# A nanobody against the strands and adjoining helix of ParA

The surface that this nanobody covered on the chromosome partitioning protein ParA was made largely of β-strands, with exposed hydrophobic side chains and a tryptophan-bearing helix alongside. All structures and binding effects described here were computed, and however reasonable they look, none was measured.

Target sequence: MSEIKQILPLNYMKGSEFTENLKQITKSRTYPELAELLNVPKATFSTWNLHDRTSHELMVRLHLTLGVPIEELALSEEERAKLPFHQQTSSPRIQEQAADSESNPQHSMVILKSYCLANGKLLPTGEVPYAKRIFNSWNLNELSTIEVETNQARYLVDREQNDAVSGKYLIDVDGRLSINSIQRLPNKLAIAFGDTTMEVAEEDIKVVGRVAVTLEKV

Starting nanobody: QVQLVESGGGLVQAGGSLRLSCAASGFTFSLYLMAWYRQAPGKQRELVAAIDSGGGTAYADFVKGRFTISRGNAKNTVYLQMNSLSVEDTAVYYCATTIIASPGRLKLYWGQGTQVTVSS

Modelled complex:
């Protein structure tokens, strides 16, 4: 193999560049608000701003808890463009690339099929776009994921994860689909219907997929 | 707070053109996918076009070739250039985005919409 390569250091955001980006990502208006959210001392960010520091622990924590891509926590836009997935960092014709990038096989968008769950059936309602980074961050398979709208909310359902353990699932009971919280019990599943829980035998239901994301209207 | 404000709609003759704009604030615009939807009277809201943070685009089958989505990250604005308009394009056009709220939760934001009316 002629590709023995070094993995070179990246220029991480530091100081106020890092901490201001944290405020944007977490929707915090002030550093005290950010400090309370992240459970750190109030003086933390002023100290980091003064000394051009960053926190890899916070990058990891926010990635794991909020699904934010590591590169968005760690790198400026300019530094992200230098990554292997951003090969077109030069800009000889930015408008042409943007105008024609729909057919570019490396675009970072996922188009999901969307359905409305009505009377136990999924009725097609069109297509919806999602940033591919959300899928990478939450380990979602774009080929197996659909959007399902119910009276309560919209959900992203990953049909590849159809062996229930604990969580919220799209399930099929006698040909009728619904979204319910499930807990696994010995040889049984406990299904939540509002404030009540019913135990059912595993063979009496089919788990279609796991609810991985809930969409809230604001 | 997140705000999306559409503008640029109006009355136009069939075959004409309009350019819609959506000014965004309250979030880091350059990191998020932006989309245009439309809703005609008595119909469900439908995706028209989307543009990701890297400039990649997608179009609904019915608008491909006539409309162009673009974004100006310096101005926190997403645009929809609409050419060769027909009466079937008459609708309220909305811009939208999804923003990460917490683990496994997204918030979907909509603008107030701008009316596009195409006359024959």
């Amino acid at each position: 193999m002629s590709e023995i390569k070094q993995i070179l250091p990246l220029n991480y955001m530091k100081g106020s560049e890092f901490t201001e980006n944290l405020k944007q990502i977490t929707k915090s208006r002030t550093y005290p608000e950010l400090a309370e959210l992240l459970n750190v001392p109030k003086a933390t960010f002023s100290t980091w701003n003064l000394h051009d520091r960053t926190s890899h622990e916070l990058m990891v924590r926010l990635h794991l808890t909020l699904g934010v891509p590591i590169e968005e926590l760690a790198l400026s836009e300019e530094e992200r463009a230098k990554l292997p997935f951003h090969q077109q960092t030069s800009s000889p014709r930015i408008q042409e690339q943007a105008a024609d990038s729909e057919s570019n096989p490396q675009h970072s968008m996922v188009i999901l099929k969307s359905y409305c769950l009505a009377n136990g059936k999924l009725l097609p309602t069109g297509e919806v776009p999602y940033a591919k980074r959300i899928f990478n961050s939450w380990n979602l398979n774009e080929l197996s994921t659909i959007e399902v709208e119910t009276n309560q909310a919209r959900y992203l359902v990953d049909r590849e994860q159809n062996d229930a353990v604990s969580g919220k699932y799209l399930i099929d009971v006698d040909g009728r689909l619904s979204i319910n919280s499930i807990q696994r019990l010995p040889n049984k599943l406990a299904i939540a219907f509002g404030d009540t829980t019913m135990e059912v035998a595993e063979e009496d239901i089919k788990v279609v997929g796991r609810v991985a994301v809930t969409l809230e209207k604001v | 707070q997140v705000q999306l404000v559409e503008s640029g709609g109006g009355l136009v003759q069939a075959g004409g053109s309009l350019r819609l704009s959506c000014a965004a604030s309250g979030f880091t615009f350059s990191l998020y996918l932006m989309a245009w939807y439309r809703q005609a009277p008595g119909k469900q809201r439908e995706l028209v076009a989307a543009i990701d943070s890297g400039g990649g685009t997608a179009y609904a089958d019915f608008v491909k070739g006539r409309f162009t989505i673009s974004r100006g990250n310096a101005k926190n604005t997403v645009y929809l250039q609409m050419n060769s308009l027909s009466v079937e394009d008459t609708a309220v056009y909305y811009c939208a985005t999804t923003i990460i709220a917490s683990p496994g939760r997204l918030k979907l934001y909509w603008g107030q919409g701008t009316q596009v009316t195409v006359s024959s």

Numbering is sequential along each chain, with no antibody scheme applied. The binder's Leu33, Leu47, Ala50, Asp52 and Ala58 initially covered a patch around target Met109 and Pro129. CDR3 paired its backbone with the target strand carrying Thr214 and Glu216, and set Leu106 against target Tyr130, Ile134, Trp138, Val213 and Leu215. Each design was made from, and compared with, the best one so far, called the reference.

## The Trp138 helix and the Met109 patch

Ile100Gly, in CDR3, ranked worse than the starting nanobody. Ile100 had only grazed target Trp138, and the variant could not be placed reliably on the target. So little contact hardly explained the loss, though glycine may have made the loop too flexible.

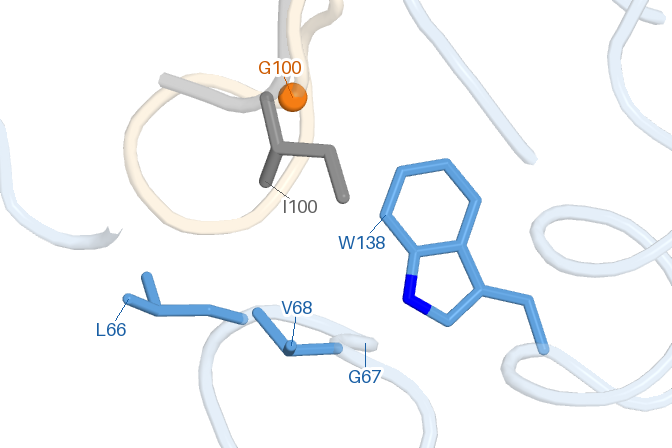
Ile100Gly near target Val68 and Trp138, with the old side chain in gray, the new in orange and target residues in blue. These views use one predicted model apiece and draw its polar contacts as dashes; only those that persist from model to model count as bonds in the text.

Leu31Ile and Leu33Ala, made together in CDR1, were predicted to be very damaging. Leu31 had made no consistent contact, whereas Leu33 had rested against target Met109, Pro129, Tyr130 and Ala131. No dependable binding mode remained. Lost hydrophobic packing at 33 was the likelier cause, although neither substitution was tested alone.

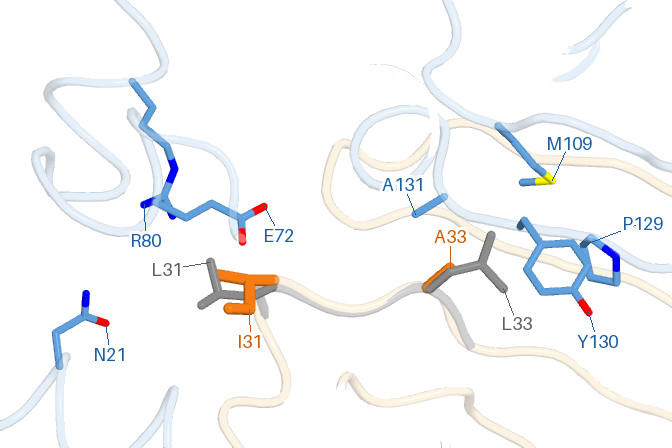
Leu31Ile and Leu33Ala with target Met109, Pro129, Tyr130 and Ala131.

Ala50Trp, in CDR2, ranked far worse. The alanine methyl had fitted against target Met109 and Pro129, and with tryptophan the binder's position became uncertain. A hydrophobic patch can suit an aromatic ring, but this spot probably had no room for one.

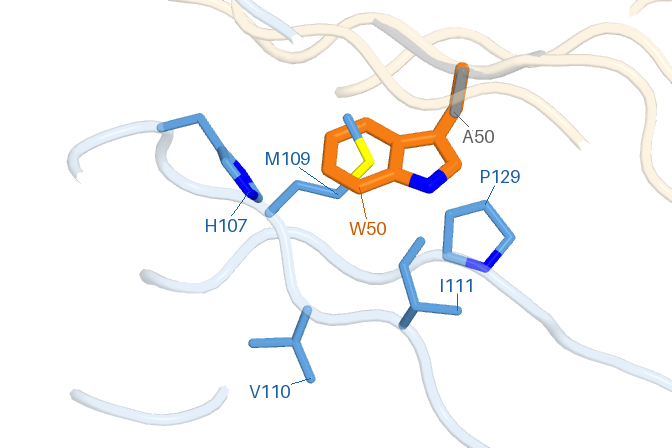
Ala50Trp beside target Met109, Ile111 and Pro129.

Asp52Glu, also in CDR2, was predicted to be highly advantageous and became the reference. Aspartate had lain against target Ser108 and Met109, while glutamate met His107, Met109 and Ala131. The binder also shifted: its Leu47 reached target Ile94, its Thr57 and Tyr59 formed backbone hydrogen bonds with target Gln97 and Gln95, and its Leu106 left target Ile134. Since the charge was unchanged, the extra methylene presumably allowed a better fit.

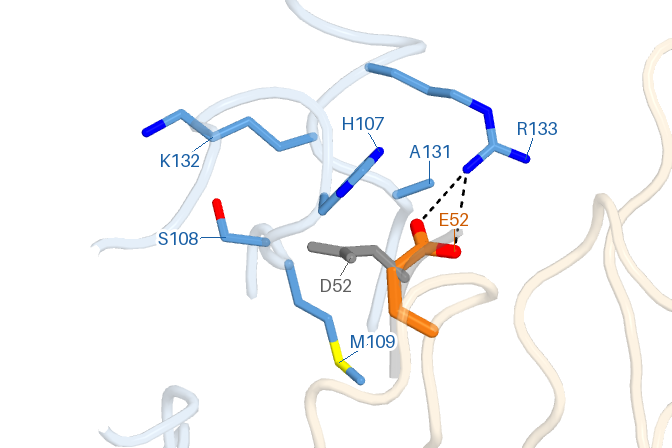
Asp52Glu among target His107, Ser108, Met109 and Ala131.

## CDR3 along the C-terminal strand

Pro103Glu with Lys107Thr was expected to hurt badly. In the reference, Pro103 brushed target Trp138 and Lys107 lay against target Glu216, but the variant gave no trustworthy complex. Adding an acid and removing a base may have been unfavorable near that glutamate, though the two effects could not be separated.

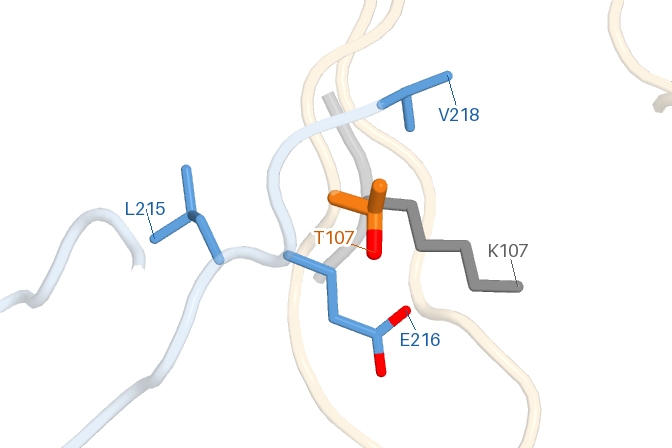
Lys107Thr alongside target Leu215, Glu216 and Val218.

On its own, Pro103Ser ranked far worse. Proline's contact with target Trp138 had been marginal, yet the serine variant found no convincing placement. Because proline restricts the backbone, its role was more plausibly to shape CDR3 than to touch the target.

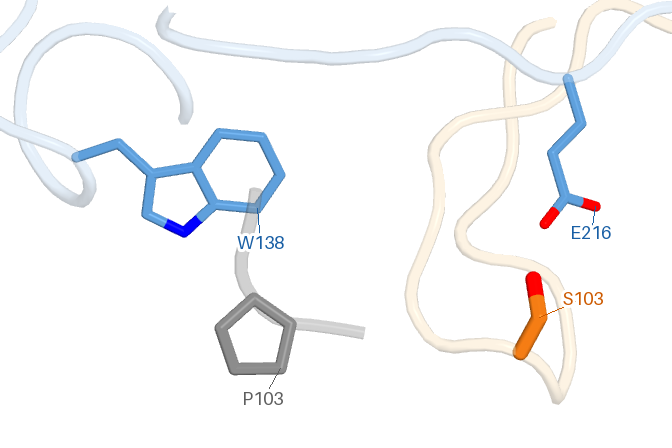
Pro103Ser near target Trp138 and Glu216.

The design combining Ser102Gly and Gly104Arg ranked better, and both substitutions joined Glu52 in the reference. Position 102 only skimmed target Trp138 before and after. Arg104 kept glycine's backbone hydrogen bond to target Thr214, while adding packing against Trp138 and hydrogen bonds to the backbones of Trp138 and Ala212. Those additions pointed to arginine as the contributor, without excluding a role for Gly102.

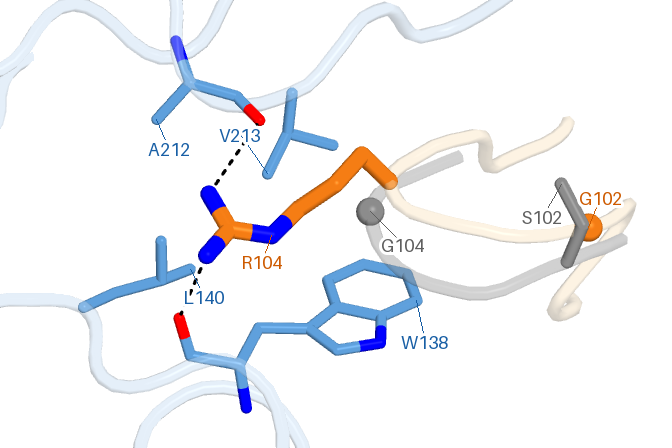
Ser102Gly and Gly104Arg with target Trp138, Leu140, Ala212 and Val213.

Lys107Ala was predicted to be severely damaging. Lysine had stretched along target Glu216 and Val218, whereas alanine scarcely reached Glu216. The binder shifted, and its Arg104 lost the bond to target Ala212 and came close to the similarly charged target Arg210. The long lysine therefore seemed to help position the whole loop.

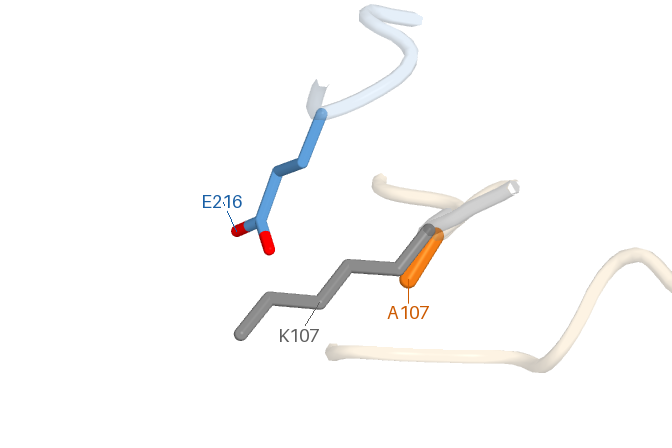
Lys107Ala next to target Glu216.

## The CDR2 rim and the flanks of CDR3

Ala58Asn in CDR2, paired with Lys107Glu in CDR3, ranked far worse. Ala58 had contacted target Met109, and Lys107 target Glu216 and Val218; the variant's contacts could not be established. Repulsion between Glu107 and target Glu216 was a reasonable suspect. However, removing the lysine had already been costly without an added acid, and Asn58 may also have contributed.

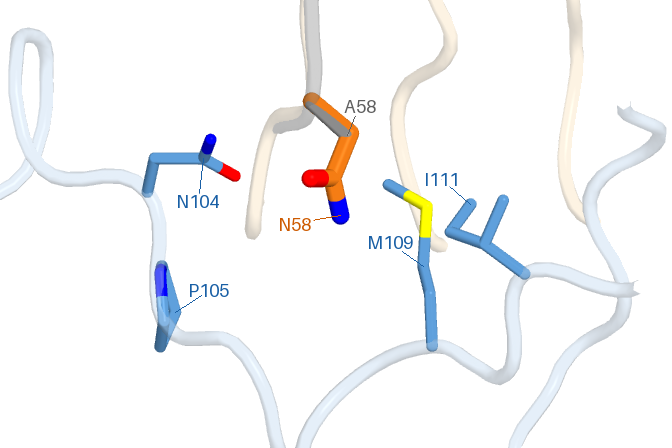
Ala58Asn near target Asn104, Pro105, Met109 and Ile111.

Thr57His, in CDR2, was predicted to be tolerated, ranking about level with the reference, which was kept. Both side chains made only glancing contact with target Met109, and binder Glu52 picked up packing against target Ala131. Position 57 appeared peripheral enough to accept a ring.

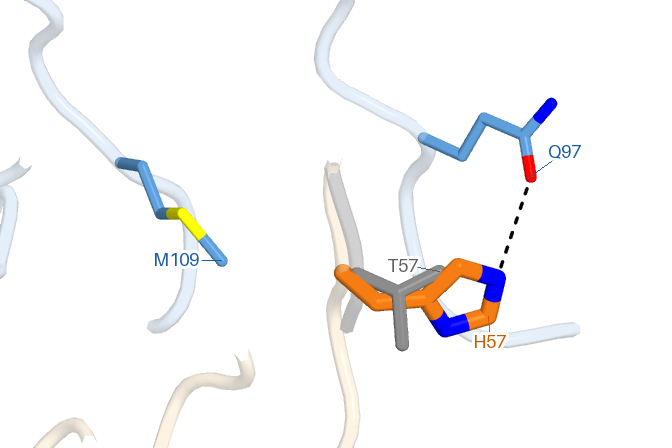
Thr57His with target Gln97 and Met109.

Together, the CDR3 substitutions Ile100Met and Gly102Gln were expected to hurt greatly. Both original residues had only just reached target Trp138, and no reliable arrangement emerged for the variant. The contacts did not explain this, although a changed loop shape would also fit the Ile100Gly result.

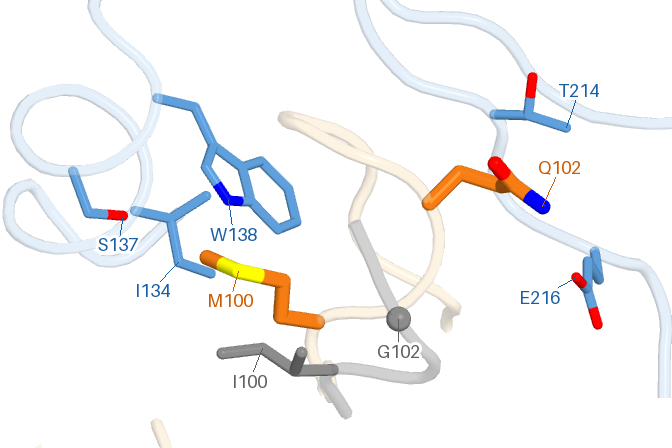
Ile100Met and Gly102Gln near target Ile134, Ser137 and Trp138.

Tyr109Phe, at the end of CDR3, left the ranking essentially unchanged and was not adopted. Either ring leaned on target Val218, suggesting that the hydroxyl added little.

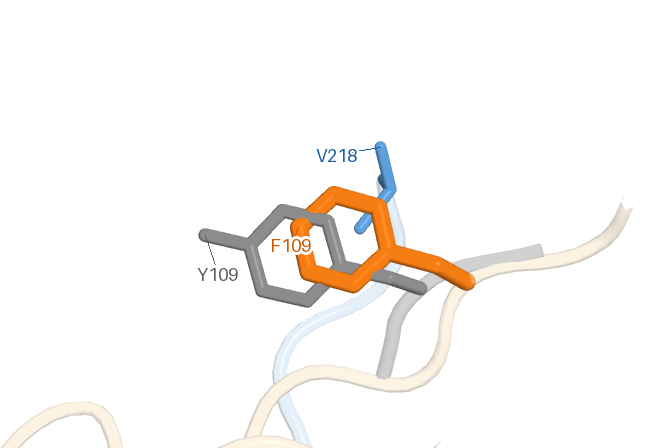
Tyr109Phe beside target Val218.

In CDR2, Ala58Ser was predicted to be neutral, so alanine stayed. Serine preserved the contact with target Met109, probably because it was small enough to occupy much the same space.

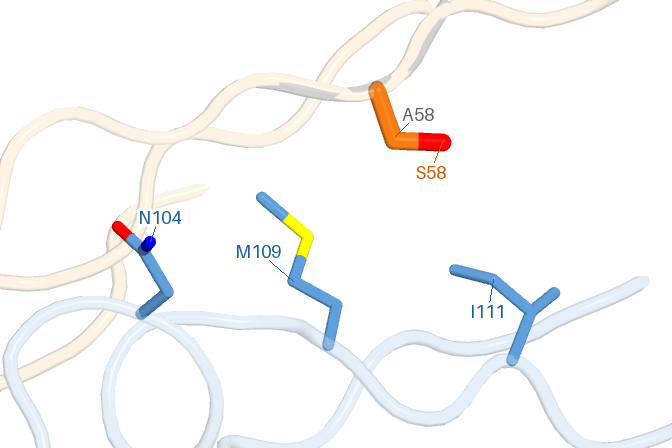
Ala58Ser with target Asn104, Met109 and Ile111.

Gly56Arg, in the same loop, ranked about the same and was not carried forward. Glycine had hardly touched target Met109, while arginine formed a salt bridge with target Glu96 and contacted Ala98. The cost of desolvating and ordering a flexible charged side chain may have cancelled the benefit.

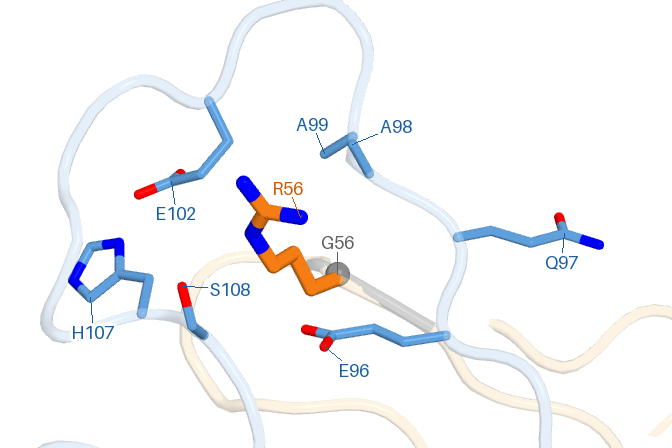
Gly56Arg near target Glu96, Gln97 and Ala98.

## The middle of CDR3, by Thr214 and Trp138

Arg105Leu was predicted to be tolerated, with no gain to displace the reference. A salt bridge to target Glu216 gave way to packing against Thr214 and Glu216. Either the new packing compensated, or the ion pair had been worth little.

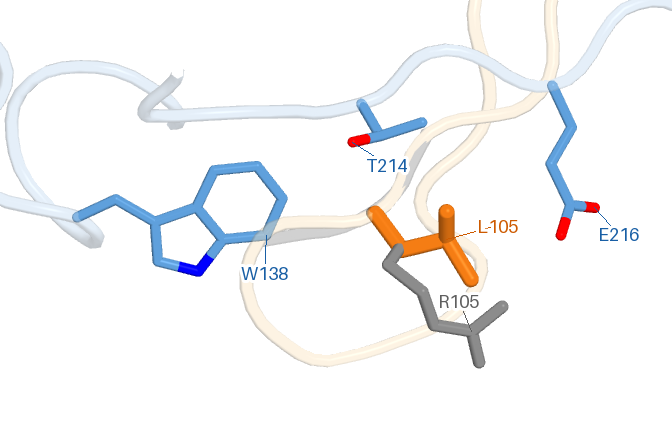
Arg105Leu with target Trp138, Thr214 and Glu216.

Arg104Thr ranked far worse. Threonine retained the backbone bond to target Thr214 but lost arginine's packing on Trp138 and its bonds to the Trp138 and Ala212 backbones. A new hydrogen bond from the binder's Pro103 backbone to Trp138 did not make up the difference. This single substitution supported a role for the arginine side chain, whose reach and hydrogen-bond donors threonine could not match.

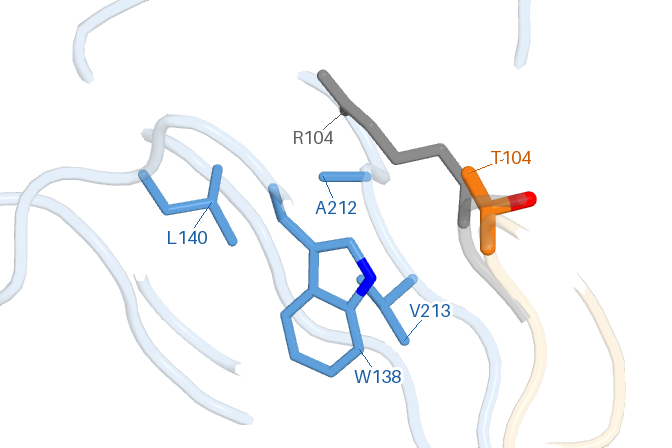
Arg104Thr among target Trp138, Leu140, Ala212 and Val213.

Arg104Pro was expected to hurt severely. No credible complex was obtained. Proline lacks both the long side chain that had engaged target Trp138 and Ala212 and a backbone NH, so it may also have disturbed the pairing with target Thr214.

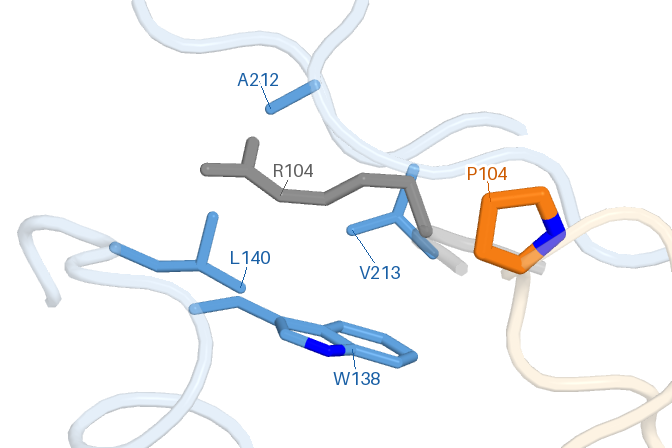
Arg104Pro with target Trp138, Leu140, Ala212 and Val213.

## What this surface wants from a binder

The best design carried Asp52Glu, Ser102Gly and Gly104Arg. It ranked far better than the start, and its interface was predicted with confidence.

Its sequence: QVQLVESGGGLVQAGGSLRLSCAASGFTFSLYLMAWYRQAPGKQRELVAAIESGGGTAYADFVKGRFTISRGNAKNTVYLQMNSLSVEDTAVYYCATTIIAGPRRLKLYWGQGTQVTVSS

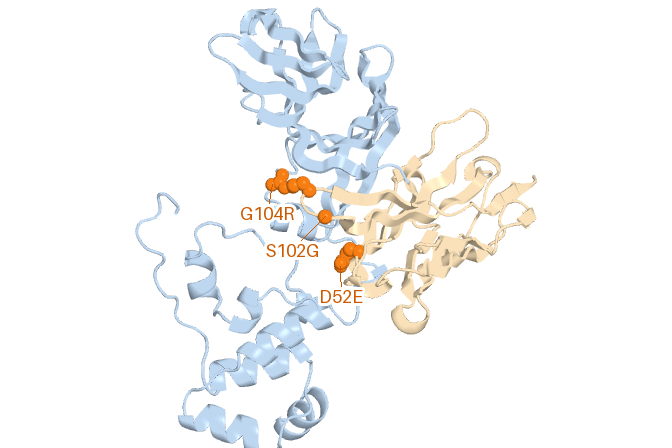
The whole complex, with ParA in pale blue, the nanobody in pale orange and the side chains that differ from the start as orange spheres.

On the target's Met109 and Pro129 patch, the predictions favored close packing from binder Leu33 and Leu47, a small residue at 50, alanine or serine at 58, and glutamate over aspartate at 52. In the best design, Glu52 lay against target Ser108 and Met109, and the contacts with target Ile94, Gln95 and Gln97 were absent, making them a doubtful basis for design.

Along the target's C-terminal strand, the models favored CDR3 backbone pairing with Thr214 and Glu216, supported by three binder side chains: hydrophobic Leu106, Arg104 reaching target Trp138 and Ala212, and Lys107 lying along target Glu216 and Val218. Binder positions 56, 57, 105 and 109 each accepted the substitution tried, and neither adding a salt bridge at 56 nor removing one at 105 mattered appreciably.

The predictions argued against bulk at binder position 50, against replacing Arg104 or Lys107 and, less directly, against trimming Leu33. They also favored keeping Ile100 and Pro103, which made little contact but may have held CDR3 in shape.